The target is a bacterial virulence factor domain-containing protein, or possibly one domain of it. The site considered here runs across several β-strands, an adjoining loop and parts of nearby helices. The binder is an antibody Fv, and numbering is sequential along each chain shown.

Target sequence: MKLTSIYWRDIPAQVVGKQGRQRCKQELEPRFQQAIDRAAMRAGRGSSAAYLEDWRRETELLEGDLEQLVRERARALERRFPPAELERVVKAGGRAGASAR

Starting design: VH: EVQLVESGGGLVQPGGSLRLSCAASGFTFSSSYMNWVRQAPGKGLEWVGEIKNKYKLYTTHYAESVKGRFTISRDDSKNSLYLQMNSLKTEDTAVYYCAREPDTSGGVVREGDYDAPWGQGTTVTVSS VL: DIVMTQTPLSLSVTPGQPASISCKSSQSFLGPDGGYYLNWVLQKPGQSPQRLIYEASNRDSGVPDRFSGSGSGTDFTLKISRVEAEDVGVYYCMQSVLLRTFGQGTKLEIK

Predicted complex (target, then binder):
């Protein structure tokens, strides 16, 4: 199966799994889309075209249960970004490698 | 047997008001996003607006041509979608369709979950 | 505002021959998941619209495999490998990445 983690810059938004003709999609908790919206405005990327350019994907090939793997990855991404870390990334314009204050 | 049935169309004078309904069956209405699309006589399709589901807080969006005049609402307990049309203009004359858009933001998506049916349409005529 | 331009606006085809409809846009329809949110909708004479293709290349259930969608960026194509009499109607492209916008339609007729 293919497991895809979807980010706006470095802020995770959702996980999509594909196995044959089946698809499973899991959005992260609402705080992540809220963070993306704030980061986009802060970075001057709020226009329709600029906003869409910054979406990126990381895809893996895995074996296992489609729904279980998608849910587990979504929870893992949520745990990597507790509220304080997410706020730091937002203030850095959505870039996790930047020194955020 | 998925069905969408629009009703409430008719003849109305410019400046008048009209309320359209869309009755849904054969799918999980409460989890769906819903759209209104119109078609003026002899013309192409024009998107009117959308309403999202409960999990997206029933957020609505409208085409610029109808913003401020039209209001989309829904009643999940009655499997019904509504379009309140105020300050009607002659250019609002059209067949109005409701259309389903699946919400695929969570869980496993099965074959039927991608279905995007359209209703049969209801005719609105705005004329003096 | 997104502008979507279909060509041709009218197409007359001998049964059994291929047909191709182009849809071009002022902006890319690339969605967050890397899919292109470009759809193809058919309205047969006297009927309500029906979706044929979603996410540029996926056929809806019950759509014959002679219909295929392709494209990327701002340029998309619907192809019918062998046109049949039941394929007559008006074909619309529709983007769904930034609200919704329809192309002006392409009328397909049989010669």
């Amino acid at each position: 199966m293919k497991l895809t983690s979807i980010y706006w810059r470095d802020i995770p938004a959702q996980v999509v799994g594909k196995q044959g003709r089946q698809r499973c999609k899991q959005e992260l908790e609402p705080r992540f889309q809220q963070a993306i919206d704030r980061a986009a405005m802060r970075a001057g990327r709020g226009s329709s075209a600029a906003y869409l350019e910054d979406w990126r994907r990381e895809t893996e090939l895995l074996e296992g249960d489609l729904e279980q793997l998608v849910r587990e990855r979504a929870r893992a991404l949520e745990r990597r970004f507790p509220p304080a870390e997410l706020e730091r990334v937002v203030k850095a314009g959505g870039r996790a490698g930047a020194s955020a204050r | 047997e998925v069905q969408l049935v629009e009703s409430g169309g008719g003849l109305v004078q410019p400046g008048g008001s009209l309320r359209l309904s869309c009755a849904a069956s054969g799918f999980t209405f409460s989890s769906s996003y819903m759209n209104w699309v119109r078609q003026a006589p002899g013309k192409g399709l024009e998107w009117v607006g959308e309403i999202k589901n409960k999990y997206k807080l029933y957020t609505t969006h409208y085409a610029e041509s109808v913003k401020g005049r039209f209001t989309i609402s829904r009643d999940d307990s009655k499997n019904s979608l509504y379009l309140q049309m105020n300050s009607l203009k002659t250019e609002d004359t059209a067949v109005y369709y409701c259309a389903r858009e699946p919400d695929t933001s969570g869980g496993v998506v099965r074959e039927g979950d991608y279905d995007a049916p359209w209703g049969q349409g209801t005719t609105v005529t705005v004329s003096s | 505002d997104i502008v979507m331009t279909q060509t041709p606006l009218s197409l007359s085809v001998t049964p059994g021959q291929p047909a191709s409809i182009s849809c071009k846009s002022s902006q890319s329809f690339l969605g967050p998941d890397g899919g292109y949110y470009l759809n193809w909708v058919l309205q047969k004479p006297g009927q309500s619209p029906q979706r044929l293709i979603y996410e540029a290349s996926n056929r809806d259930s019950g759509v014959p495999d002679r219909f295929s969608g392709s494209g990327s960026g701002t340029d998309f194509t619907l192809k019918i490998s062998r046109v049949e009499a039941e394929d007559v109607g008006v074909y619309y492209c529709m983007q769904s990445v930034l609200l919704r916008t329809f192309g002006q339609g392409t009328k397909l007729e049989i010669k």

All structures and binding outcomes described here came from computation, and none was measured in an experiment.

The first variant was VH V108K + VH Y114K, both in CDR-H3. The starting design had no reliably modelled position on the target, so neither original residue had assignable contacts. The variant was a poorer predicted binder. Its placement was also uncertain, leaving no structural explanation, and the start remained the working design.

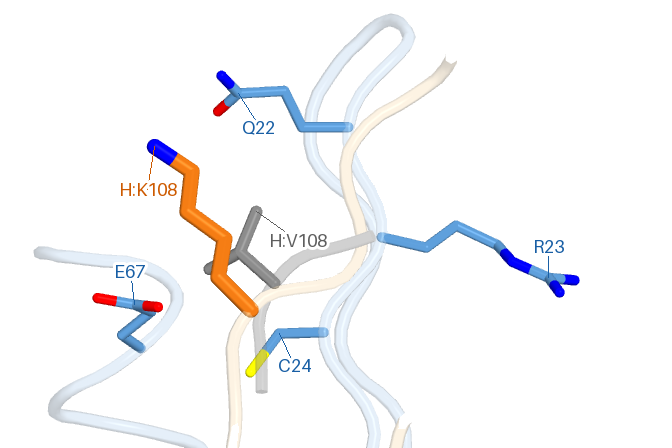
VH V108K beside target Gln22, Arg23 and Glu67, with the old side chain gray, the new one orange and target residues blue. Each close-up shows one of several predicted models, with close polar atoms joined by dashes; some don't hold up in repeat predictions, and the text doesn't count them.

Next came VH Y55R + VH S105H, in CDR-H2 and CDR-H3, again with no earlier contacts to go on. This was a better predicted binder and became the working design. The Fv now had a defined pose: VH Arg55 formed a salt bridge with target Glu27, while VH His105 hydrogen-bonded to target Gln26 and lay against it and Glu27. Pairing a positive side chain with this acidic strand residue plausibly helped, though the two changes shared the credit.

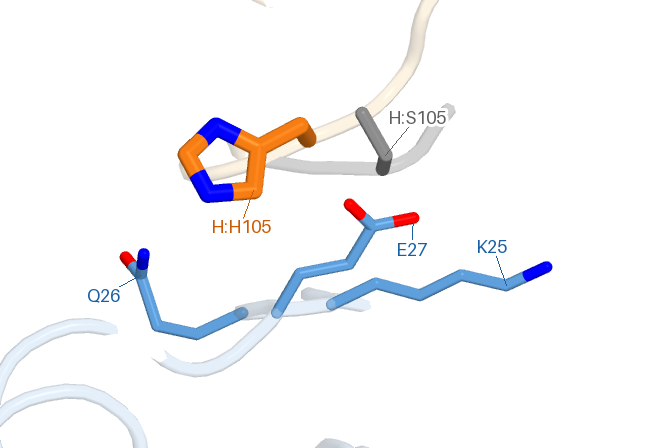
VH S105H with target Lys25, Gln26 and Glu27.

VH Y114D + VL P32D replaced two rings with carboxylates. VH Tyr114 had rested against target Arg23 and hydrogen-bonded to it. VL Pro32, in CDR-L1, had packed against target Trp55 and made a backbone hydrogen bond to target Arg57. The result was a much poorer predicted binder with no dependable pose. Small, charged aspartates may have been poor substitutes for those packing surfaces.

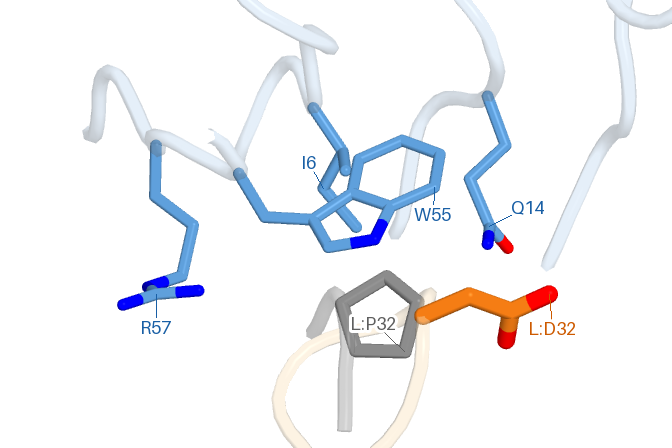
VL P32D, laid onto the working design's pose, near target Trp55 and Arg57.

VL P32I changed only the proline against target Trp55, keeping the position nonpolar. It made a poorer predicted binder, which could not be placed with confidence. Hydrophobicity alone seemed insufficient, perhaps because proline's ring also restricts the shape of the loop.

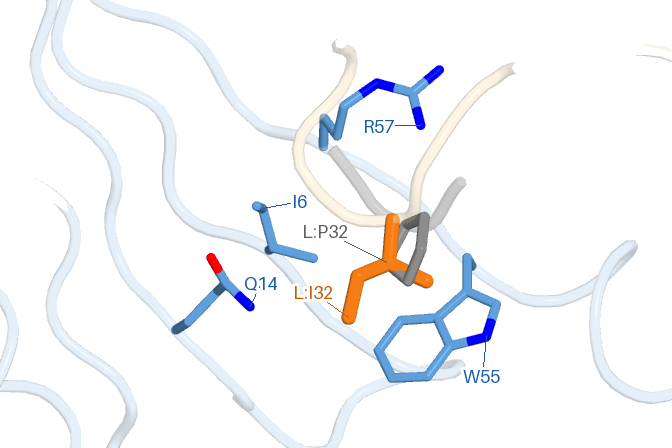
VL P32I with target Ile6, Gln14, Trp55 and Arg57.

VH G106N + VH V108E altered the middle of CDR-H3. The glycine had made a backbone-to-backbone hydrogen bond with target Lys25, and the valine had sat against target Gln22 and Leu66. This variant was a poorer predicted binder, with an unresolved pose. Adding a side chain could have disturbed the backbone pairing, or a charge could have been unwelcome beside the leucine.

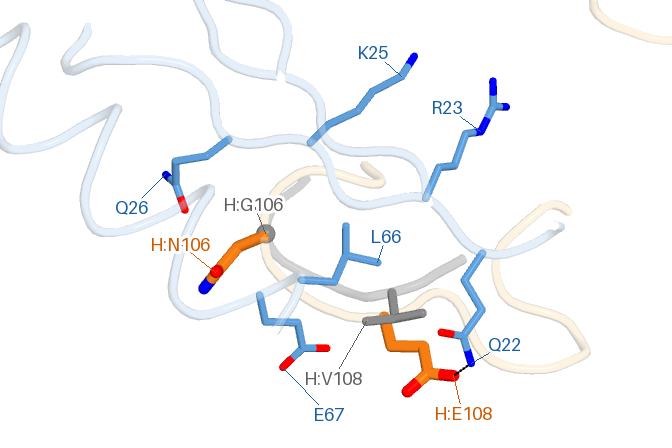
VH G106N + VH V108E near target Gln22, Lys25 and Leu66.

In VH K56N + VL G34V, the outgoing lysine had formed a salt bridge with target Glu27, and the glycine had only grazed target Arg57. The pair gave a much poorer predicted binder whose contacts could not be trusted. Losing the charge pair was a likely cost, although a branched valine might also have strained CDR-L1.

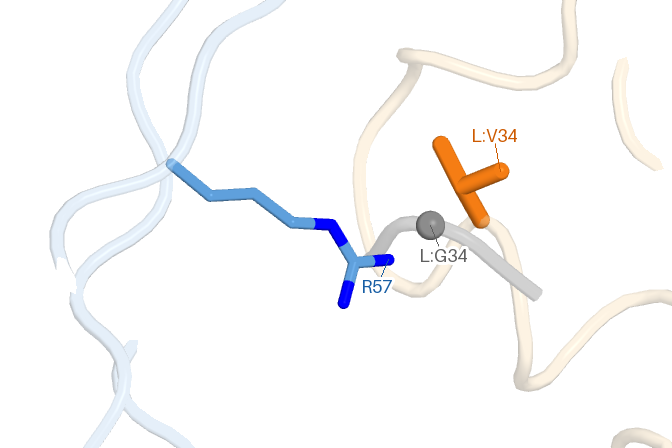
VL G34V beside target Arg57.

VH H105T + VL P32I removed both the histidine on target Gln26 and Glu27 and the proline on target Trp55. It was a much poorer predicted binder, and no convincing pose emerged. The drop was larger than with VL P32I alone, suggesting that threonine added a cost of its own in this setting.

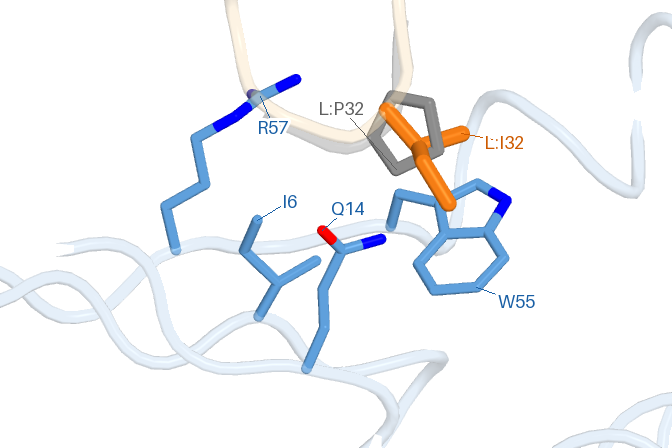
VL P32I among target Ile6, Gln14, Trp55 and Arg57.

VH H105Y exchanged that same histidine, with its hydrogen bond to target Gln26, for a larger ring. A better predicted binder resulted, and the change was carried forward. VH Tyr105 hydrogen-bonded to target Gln14 and spread across Gln14, Lys25, Gln26 and Glu27. Elsewhere, VH Thr104 gained a hydrogen bond to target Lys25, and VH Glu111 paired its backbone with that of target Arg21. Closer seating of the whole loop probably outweighed a new approach of like charges, VH Arg110 and target Arg21.

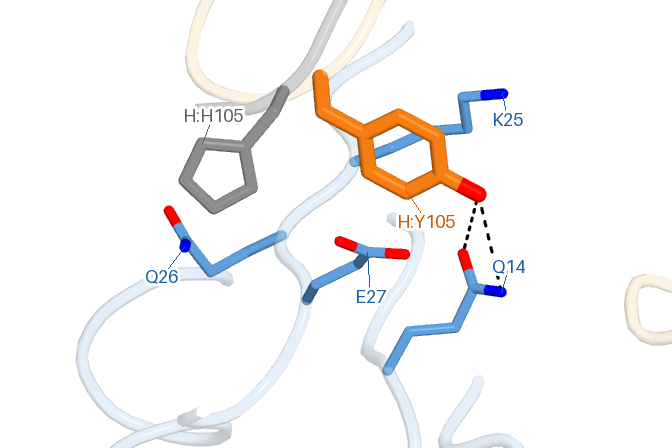
VH H105Y with target Gln14, Lys25, Gln26 and Glu27.

VL D33K + VL G34T changed two peripheral residues: the aspartate had brushed target Ile6 and Arg57, and the glycine only Arg57. This was a much poorer predicted binder, lacking a settled placement. Reversing a charge near an arginine may have caused repulsion, or the loop may have needed glycine's backbone freedom.

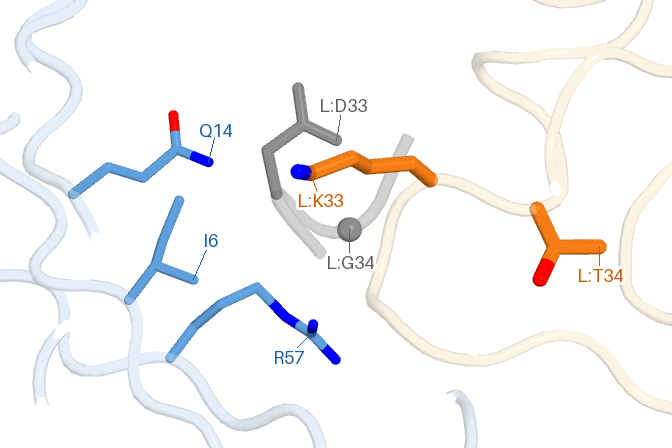
VL D33K + VL G34T, laid onto the working design's pose, near target Ile6, Gln14 and Arg57.

VH V108S + VH V109R replaced adjacent valines. The first had nestled against target Gln22, Leu66 and Glu67, and the second had paired its backbone with target Arg23. The variant was a much poorer predicted binder, with no reliable pose. Valine favors extended backbones, so either change could have weakened the strand pairing. Serine also offers less nonpolar surface, and arginine would bring positive charge to an already basic stretch.

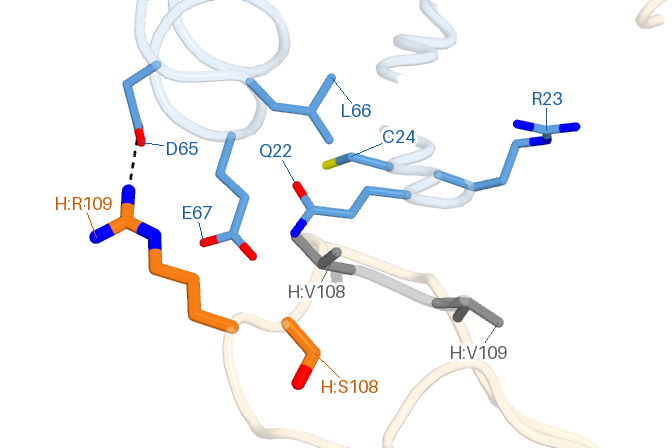
VH V108S + VH V109R near target Gln22, Arg23, Leu66 and Glu67.

VH Y105N + VL G35Y replaced the tyrosine spanning target Gln14 and Lys25 through Glu27, along with a glycine that had no consistent contact. The combination was a better predicted binder and became the working design. VH Asn105 touched target Glu27 and hydrogen-bonded to its backbone, while VL Tyr35 lay against target Arg23, which also gained a salt bridge from VH Glu111. The bond from VH Thr104 to target Lys25 was lost, as was packing between VL Val97 and target Leu52. Aromatic rings suit arginine's flat, charged end, so gains there may have offset the losses, but neither change was tried alone.

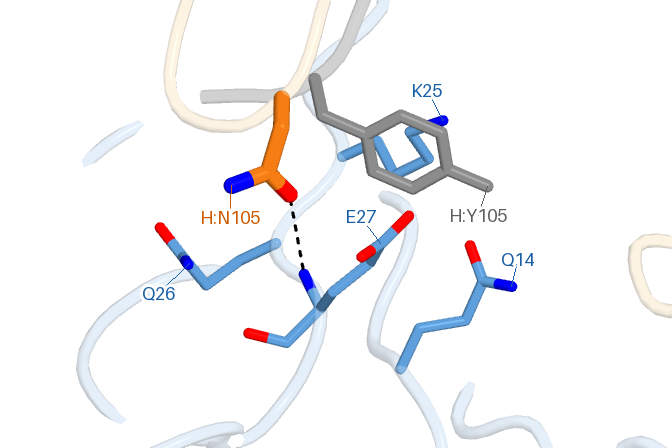
VH Y105N with target Gln14, Lys25, Gln26 and Glu27.

VH V108Y + VL G34Q enlarged the valine on target Gln22, Leu66 and Glu67 and the glycine skimming target Arg57. It produced a much poorer predicted binder. The tyrosine kept those neighbors and added target Cys24, the glutamine leaned on target Arg57, and contacts with target Arg23 grew. However, VH Glu111 lost its salt bridge to target Lys18 and its backbone pairing with target Arg21. The extra bulk may have bought local contact at the price of shifting CDR-H3.

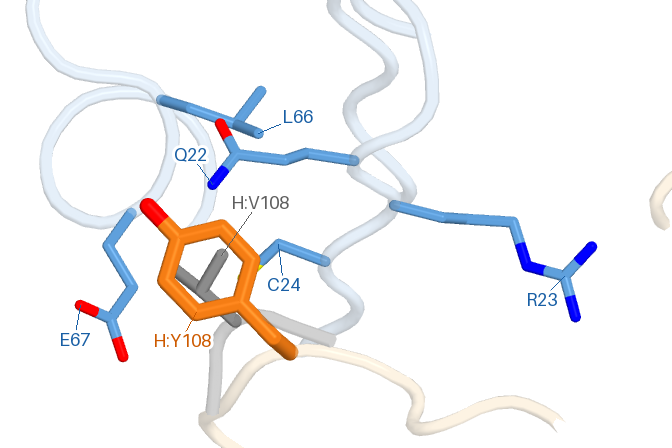
VH V108Y beside target Gln22, Cys24, Leu66 and Glu67.

VH R110K + VL P32T changed the arginine close to target Arg21 and the proline contacting target Trp55 and Arg57. This was a much poorer predicted binder. The lysine made no lasting contact, relieving the like-charge approach. The threonine still touched Trp55 and hydrogen-bonded to target Gln14, and VL Asp33 gained a salt bridge with target Lys25. Yet the backbone bond to Arg57 disappeared, as did VH Glu111's bonds to target Lys18 and Arg21, and those losses apparently mattered more.

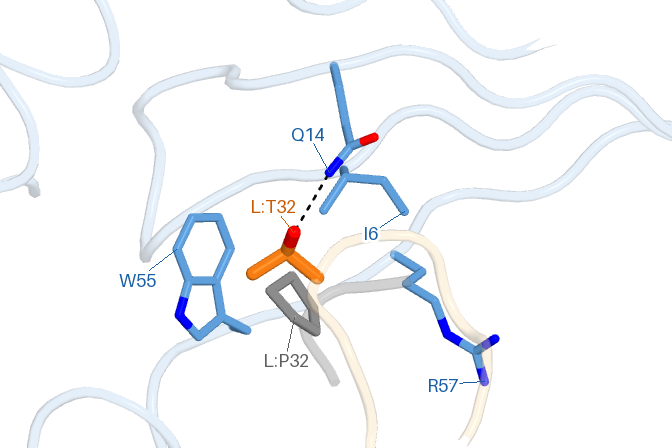
VL P32T with target Gln14, Trp55 and Arg57.

VH R55Y put the starting tyrosine back in place of the arginine paired with target Glu27. That single change made a much poorer predicted binder. The tyrosine found no stable partner, supporting the inference that the salt bridge was an important anchor.

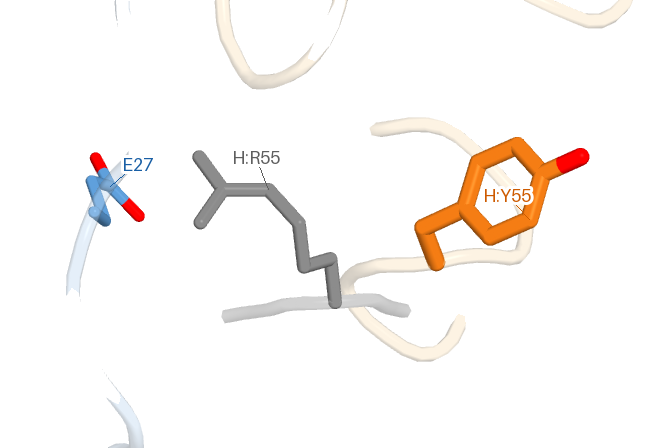
VH R55Y beside target Glu27.

VL P32L placed another nonpolar side chain where proline had met target Trp55 and Arg57. It was a much poorer predicted binder. Leucine preserved both interactions and reached target Ile6, but VH Glu111 lost a backbone hydrogen bond to target Arg21, and VL Leu98 left target Ser48. As with isoleucine, proline's shape may have been missed, here with effects across the interface.

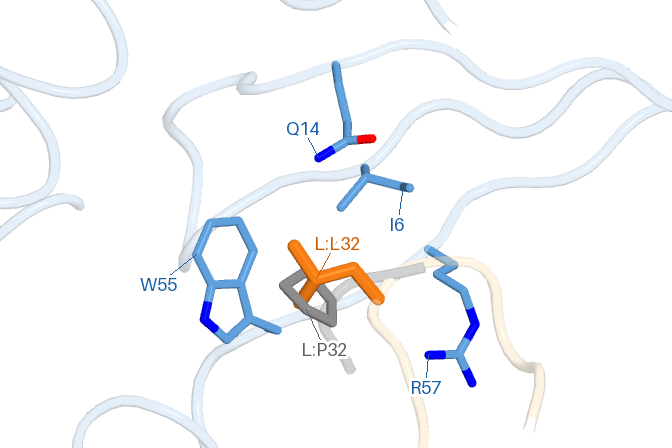
VL P32L with target Ile6, Trp55 and Arg57.

VH R55Y + VL Y35F removed the arginine facing target Glu27 and the hydroxyl of the tyrosine on target Arg23. A much poorer predicted binder resulted. VL Phe35 still lay against Arg23, but VH Tyr55 had no persistent contact, and VH Glu111 lost a backbone hydrogen bond to target Arg21. Since VH R55Y alone had caused a large drop, the hydroxyl's value remained unclear.

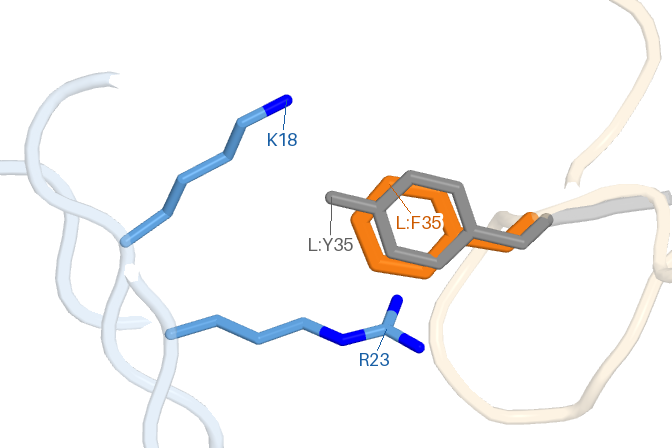
VL Y35F beside target Lys18 and Arg23.

The best design overall carried VH Y55R + VH S105N + VL G35Y relative to the start. It was a much better predicted binder than the starting design, with a confidently modelled interface.

Final design: VH: EVQLVESGGGLVQPGGSLRLSCAASGFTFSSSYMNWVRQAPGKGLEWVGEIKNKRKLYTTHYAESVKGRFTISRDDSKNSLYLQMNSLKTEDTAVYYCAREPDTNGGVVREGDYDAPWGQGTTVTVSS VL: DIVMTQTPLSLSVTPGQPASISCKSSQSFLGPDGYYYLNWVLQKPGQSPQRLIYEASNRDSGVPDRFSGSGSGTDFTLKISRVEAEDVGVYYCMQSVLLRTFGQGTKLEIK

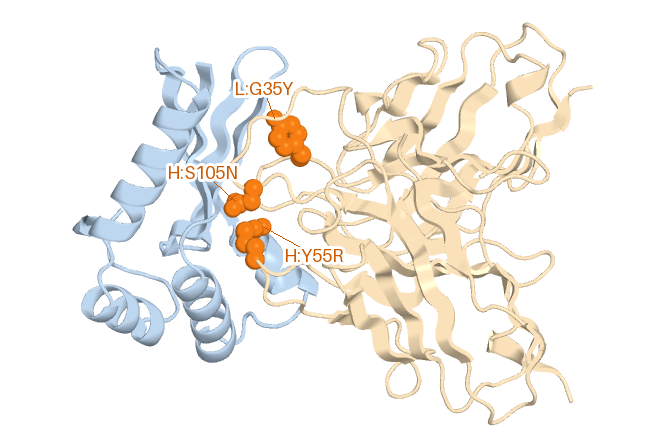
The whole final complex, with the target pale blue, the binder pale orange and side chains that differ from the start as orange spheres.

Taken together, the predictions favored a CDR-H3 running alongside the target's strand, with VH Gly106, Val109 and Glu111 pairing backbones with target Lys25, Arg23 and Arg21. Complementary charges flanked this pairing: positive VH Arg55 and Lys56 at target Glu27, acidic VH Glu111 at target Lys18 and Arg23, and VL Glu55 at Arg23. Packing came from compact VH Val108 by target Leu66, aromatic VL Tyr35 on target Arg23, VL Pro32 on target Trp55, and VL Leu98 on target Ser48 and Leu52. At VH position 105, they favored tyrosine over histidine, and asparagine when accompanied by VL Tyr35, each able to hydrogen-bond to the target.

The changes to avoid, on these predictions, were removing positive charge near target Glu27 and replacing VL Pro32. Replacing VH Val108 or VL Gly34 also fared poorly, though only ever alongside other changes. Added local contacts were not favored when they came with a loosening of VH Glu111's bonds to the target.